# Mutating a minibinder against a Ferrovibrio PAS domain-containing protein

The target is a PAS domain-containing protein from Ferrovibrio.

Target sequence, possibly a single domain: MTATVPYACASAKGATSTLSMSDDFILPDDSHAVIRQGLAYWRAAGPGPGLLPGRQHIDPLGMPALLPHAWLLEVHPPAGEVNIPRFRFRLVGGHVDLGFGEPMTGAWLHEMETGFDSVSGRSRSFVDAATNAQISHRRGPPRFRMNADTAELERLMMPLAADGRNVDMLLGFTVFYDGIGSVLRSRI

Starting binder: MTEFEREVRRQVAEFRAYRERIAAAFQSPPSDGSDEPDPSDLRIPSNFAEIFSEMPIKEAYEEALQ

Structure prediction before any mutation:
Amino acid sequence: MTATVPYACASAKGATSTLSMSDDFILPDDSHAVIRQGLAYWRAAGPGPGLLPGRQHIDPLGMPALLPHAWLLEVHPPAGEVNIPRFRFRLVGGHVDLGFGEPMTGAWLHEMETGFDSVSGRSRSFVDAATNAQISHRRGPPRFRMNADTAELERLMMPLAADGRNVDMLLGFTVFYDGIGSVLRSRI
Amino acid sequence: MTEFEREVRRQVAEFRAYRERIAAAFQSPPSDGSDEPDPSDLRIPSNFAEIFSEMPIKEAYEEALQ
């Protein structure tokens, strides 16, 4: 059996980012349970070998503990001055809204952050997920403008394709951490 | 019928409608290239799992009232 540890896990210092094809993707051993369960859910949802799950295969009521950490992006074709796919939040869990510091549903990434009009350090993993059907995992400091209390996050991002092949949505799970390493929570 | 019983029936009905909205928000196709945003009034609370776990008890109570 060949080694199954993702390439980026072996080189991590501070922040790690992993891009891999779905069948070979391995999470770090210390991934948060939400992230691990999110990957397991996505893998179990698929219609069979070689095909991606679509939005029709995802039952949000089958993952009630994960749902507050979930986010869903629509993938739209390039348009206007945006030279990569355009990404729009369709549904965002309350932990994710807290991590960002504002409600995110309906927001377009290219309108809220620089670096989403072309391939960049911020957009590369989203573009790779959308165009190459790649799973993306990252743990590290925020790359988006966020709640001032958010010091670190762990994020998993997985492609969805209603036809099993052409990515039309991205399903993600994110855990946000404060400056002392605790999972971020509302002070109310 | 008591105020408590009326409130339970209201909560069950509201939660059933909410479940349908969540499922629709996840499973509907993306817009056909329009830049028009979807309504943003649907919220997923941070304590969703807790709310979700309580509802079977309330549904059973409502059925017993029938």

All structures and binding effects here are model predictions, and experiments might show something different.

## 1. A23V

The starting binder serves as the first parent sequence. Its A23, in helix 1, only grazes target P60. With A23V, predicted binding is stronger, and the mutation is kept. Valine rests against target P60 and L61, so its extra methyl groups probably bury nonpolar surface that alanine leaves uncovered.

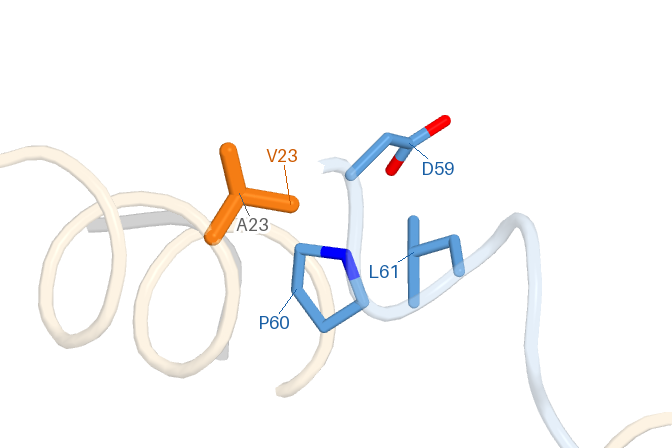
A23V, with the old side chain in gray, the new one in orange, and target D59, P60 and L61 in blue. Only one of the repeated predictions is pictured each time, with dashes for its possible hydrogen bonds; the description keeps to bonds found in a majority of the models.

## 2. V8L and P39F

Binder V8, in helix 1, has no lasting target contact, while loop residue P39 brushes target T105. The predicted effect of V8L with P39F is positive, and both carry forward. F39 lies against target R90, and binder S31 gains a backbone hydrogen bond to target R88. Aromatic rings pair well with arginine and L8 remains off the interface, so P39F is the likelier contributor, though neither mutation is tested alone.

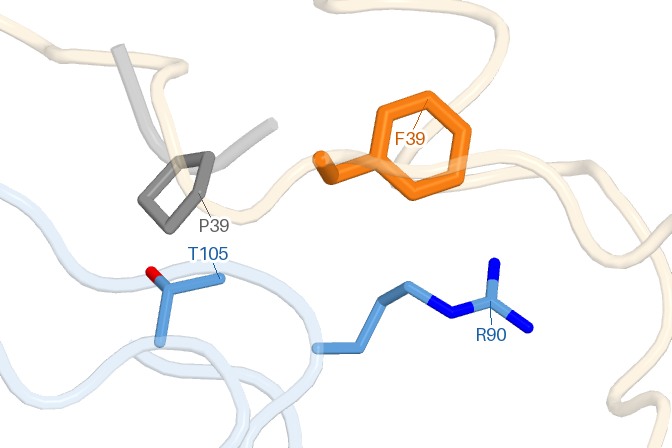
P39F near target R90 and T105, with the old binder laid onto the new pose.

## 3. F39S and F48M

F39S removes the ring beside target R90, and F48M replaces a helix 2 ring covering target P64, L67 and P68. Predicted binding is weaker, so the parent sequence stands. S39 hydrogen-bonds to the target R90 backbone, while M48 reaches only P64. Lost aromatic packing at either site could be responsible.

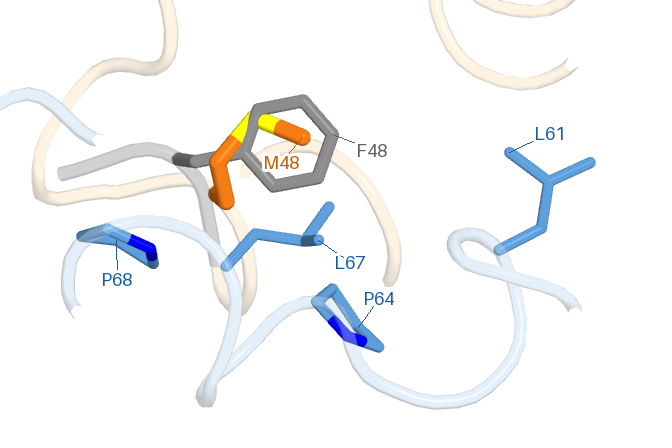
F48M beside target L61, P64, L67 and P68.

## 4. F52Y

F52Y adds a hydroxyl to a helix 2 ring that touches target L61 and P64. Predicted binding hardly changes, and F52 stays. Tyrosine keeps the same partners, suggesting that the ring is what matters.

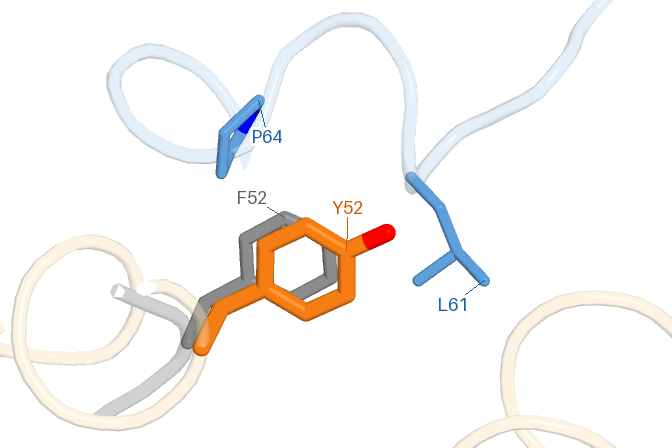
F52Y against target L61 and P64.

## 5. F48P

F48P puts proline in place of the ring over target P64, L67 and P68. The predicted effect is strongly negative, and the candidate is dropped. P48 touches only P64, and binder R19 and F26 lose contact with target L61 and M63, respectively. Proline covers less surface and may also distort helix 2.

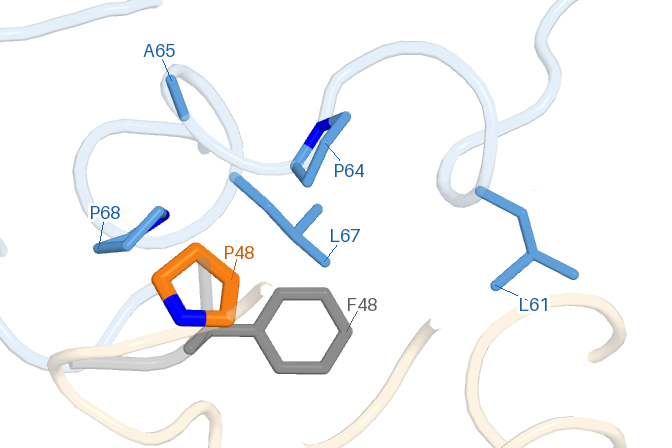
F48P with target L61, P64, A65, L67 and P68.

## 6. L8A and E50P

L8A in helix 1 and E50P in helix 2 both replace residues without a stable target contact. Predicted binding is much weaker, and neither is kept. The new residues also lack stable contacts, so the cause is probably indirect. Proline has no backbone NH for helical hydrogen bonding, and alanine might loosen the binder's own packing.

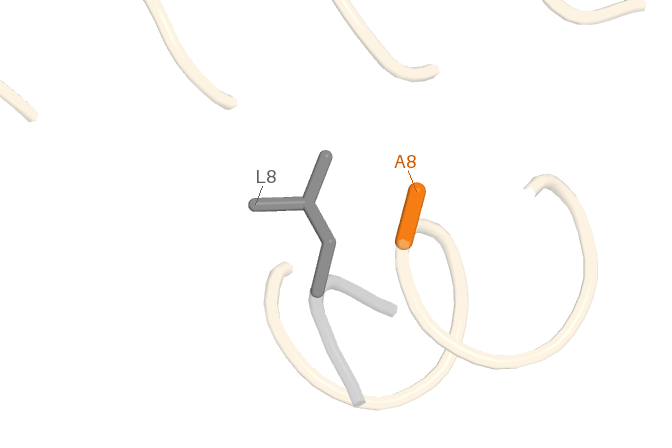
L8A, with no target residue close enough to draw.

## 7. I22L and P56A

I22L changes a helix 1 residue touching target P60 and L67, while P56A changes a helix 2 residue outside the interface. This candidate has stronger predicted binding and becomes the parent sequence. L22 keeps the same partners, and binder L42 now meets target L91. Leucine may fit better, or alanine may steady the helix; the pairing leaves this open.

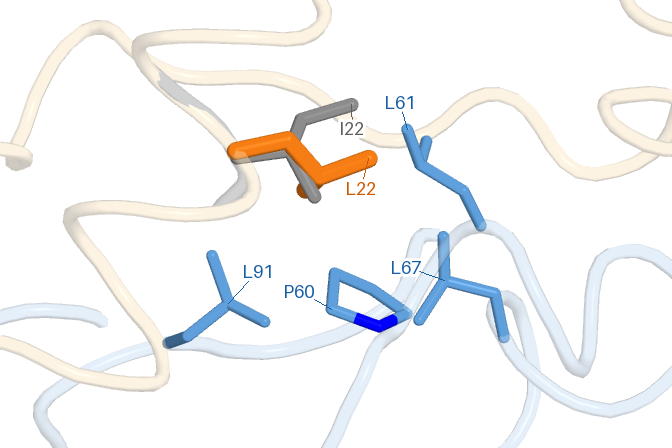
I22L among target P60, L61, L67 and L91.

## 8. L42K

L42K introduces a charge where the binder's loop leans on target L91. The predicted effect is negative, so leucine remains. Lysine still reaches L91, but binder P30, S31 and F39 lose contacts with target M169, R88 and R90, respectively. A charged group beside this nonpolar spot may unsettle the wider loop.

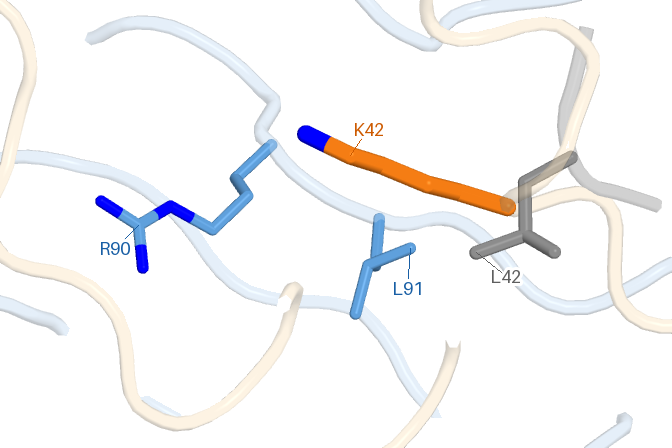
L42K next to target R90 and L91.

## 9. F26L

F26L shrinks a helix 1 side chain nestled among target I58, P60, M63, L67, L72 and L91. Predicted binding is about the same, and F26 is retained. Leucine holds only I58, P60 and L91, and the contacts do not explain why the loss costs so little.

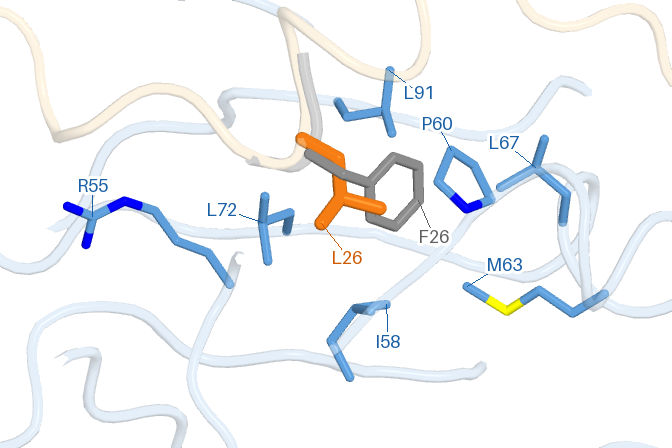
F26L amid target R55, I58, P60, M63, L67, L72 and L91.

## 10. Q27Y and S46Y

Binder Q27, ending helix 1, touches target R55 and Q56 and hydrogen-bonds to R55 and the I58 backbone. Binder loop residue S46 skims target P68, G94 and H95. Together, Q27Y and S46Y have a neutral predicted effect and are set aside. Y27 preserves the hydrogen bonds and Y46 meets target H95, but binder L22 and V23 lose target P60, perhaps offsetting any gain.

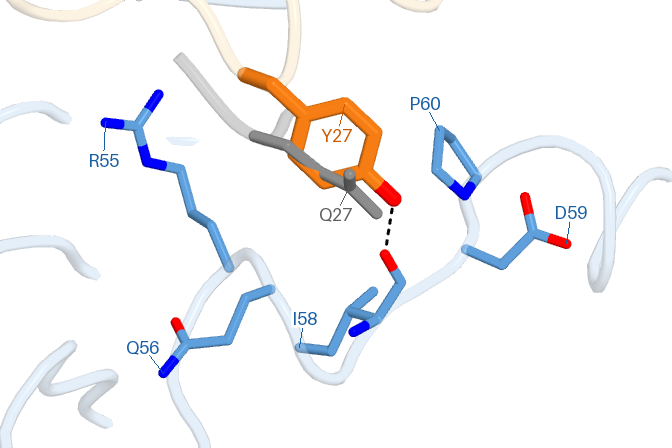
Q27Y with target R55, Q56, I58, D59 and P60.

## 11. L22Y and S46A

L22Y enlarges the residue against target P60 and L67, and S46A trims the serine near target P68, G94 and H95. Predicted binding weakens sharply, and both are discarded. Y22 scarcely reaches P60, while A46 forms a backbone hydrogen bond with target I188. Tyrosine may be too bulky at position 22, although S46A could share the blame.

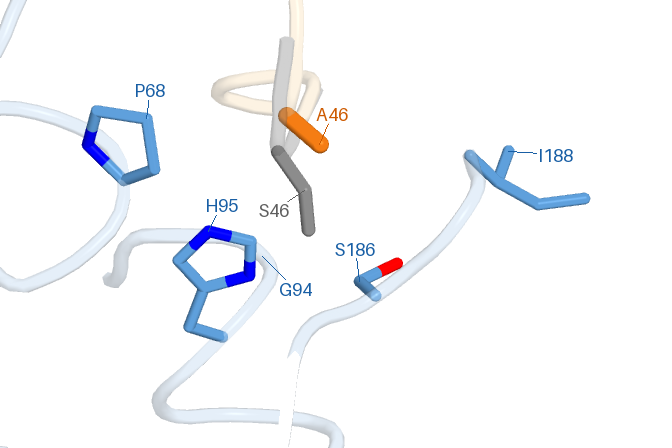
S46A near target P68, G94, H95, S186 and I188.

## 12. S46L and A49G

S46L replaces the same lightly engaged serine, and A49G removes a helix 2 methyl group resting on target P64 and A65. Predicted binding holds level, leaving the parent sequence in place. L46 settles against target G94 and H95, whereas G49 nearly loses contact, so the mutations may cancel.

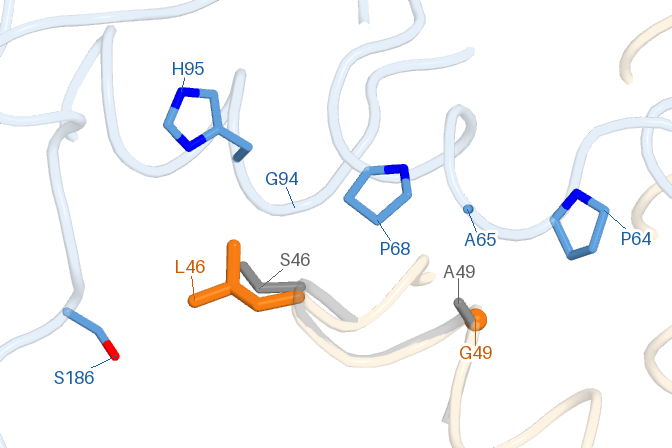
S46L and A49G with target P64, A65, P68, G94, H95 and S186.

## 13. S28A

Binder loop residue S28 hydrogen-bonds through its backbone to target R90. S28A makes little predicted difference and is not adopted. Alanine keeps that bond, which suggests the serine hydroxyl is dispensable.

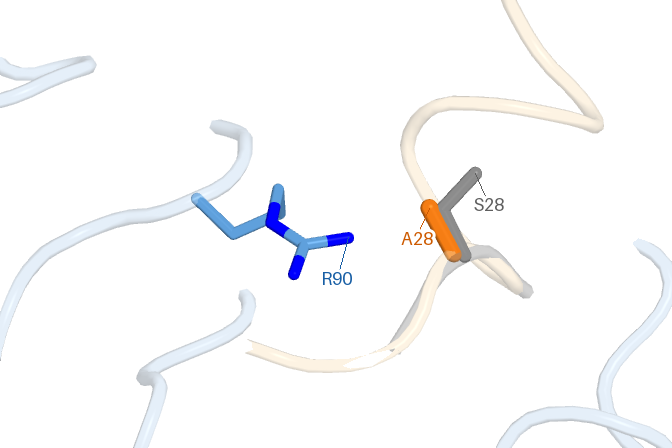
S28A beside target R90.

## 14. S28Y

S28Y places a large ring on that same backbone link to target R90. The predicted effect is neutral, so serine stays. Y28 lies along R90 and adds hydrogen bonds to target E74 and R55. However, binder A25 loses its bond to R90, and binder P30 leaves target E74 and M169. The new contacts appear merely to replace old ones.

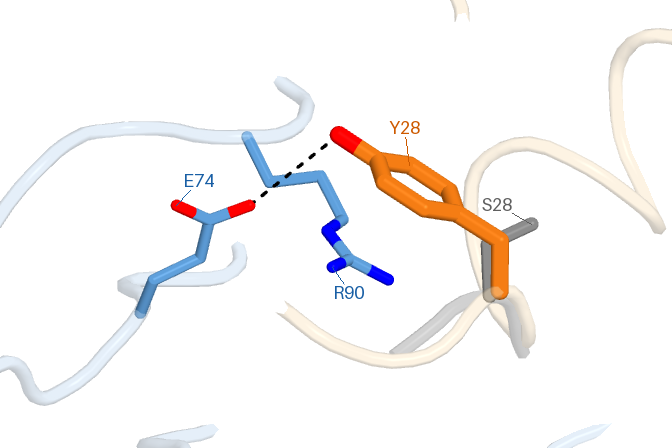
S28Y with target E74 and R90.

## 15. A49L

A49L lengthens the side chain facing target P64 and A65. Predicted binding is essentially unchanged, and alanine remains. Leucine touches the same residues, so its added bulk probably finds little more to bury.

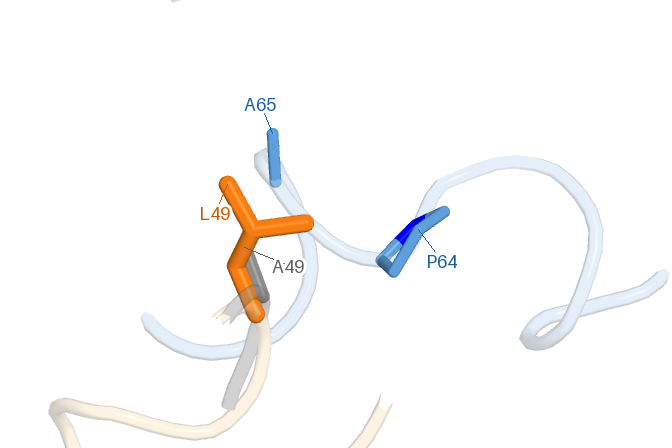
A49L against target P64 and A65.

## 16. P29S and P30Q

P29S and P30Q replace consecutive prolines in the binder's loop. P29 hydrogen-bonds through its backbone to target R90, and P30 sits against target R55, E74 and M169. The predicted effect is large and negative, and the candidate is rejected. It cannot be placed reliably on the target, so its contacts are unknown. The rigid prolines may hold the loop in a shape that fits.

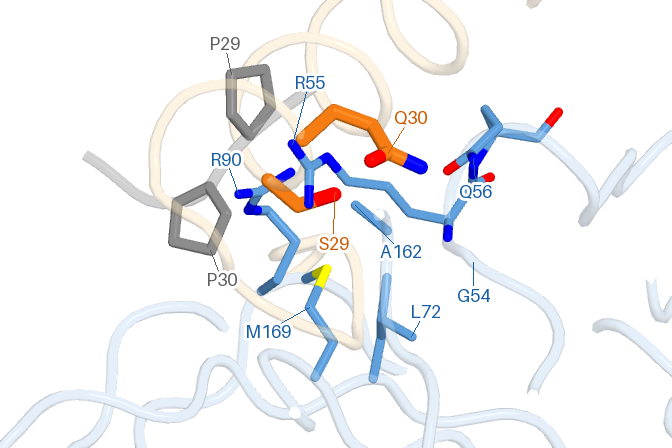
P29S and P30Q laid onto the parent sequence's pose, near target residues including R55, R90 and M169.

## 17. Q27N and F52Y

Q27N shortens the glutamine that meets target R55, Q56 and I58, while F52Y alters the ring on target L61 and P64. Predicted binding stays similar, and neither mutation is kept. Y52 retains its partners, but N27 keeps only its backbone bond to R55. Since F52Y alone was neutral in an earlier parent sequence, the glutamine side chain seems to contribute little.

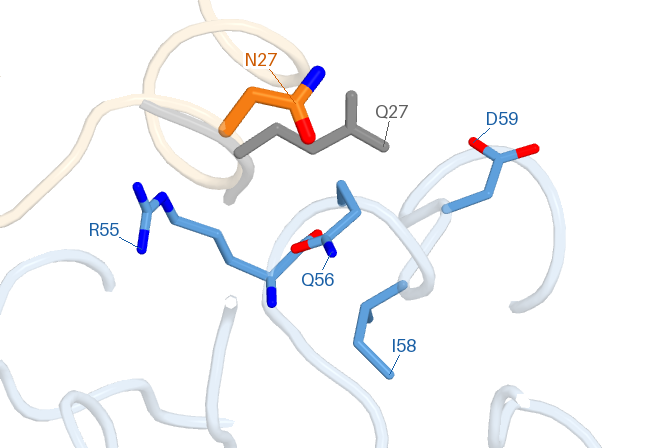
Q27N near target R55, Q56, I58 and D59.

## What the target wants from a binder

The best design is candidate 7, carrying V8L, I22L, A23V, P39F and P56A. Its predicted binding is much stronger than the starting binder's, and its interface is modelled with confidence.

Final sequence: MTEFERELRRQVAEFRAYRERLVAAFQSPPSDGSDEPDFSDLRIPSNFAEIFSEMAIKEAYEEALQ

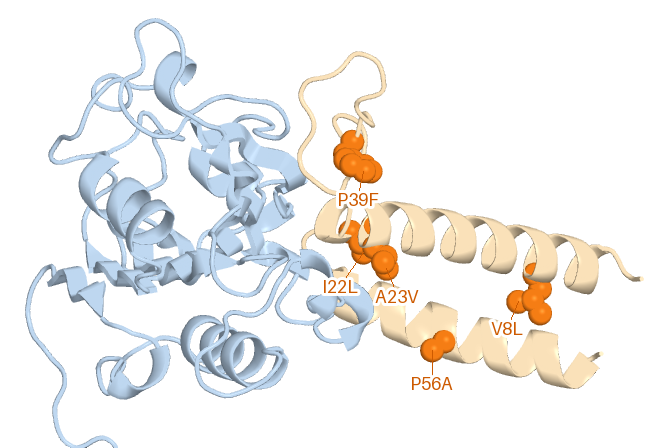
The final complex, with the target pale blue, the binder pale orange, and side chains that differ from the start as orange spheres.

The predictions favor nonpolar side chains over the target surface around P60, L61, P64 and L67. Binder helix 1 supplies L22, V23 and either phenylalanine or leucine at 26, with A23V the only gain isolated to one mutation. Helix 2 supplies F48 and an aromatic ring at 52.

In the binder's loop, they favor keeping the P29–P30 pair, a ring at 39 against target R90, and leucine at 42 against target L91, which binder I44 also covers. Backbone hydrogen bonds tie binder positions 25, 27, 28, 29 and 31 to target R55, R88 or R90, which may explain why 27 and 28 accept varied side chains.

The predictions disfavor proline at binder position 48 and lysine at 42. Paired mutations also warn, less directly, against proline at 50 and tyrosine at 22. Extra bulk at 28 or 49 brings no predicted benefit.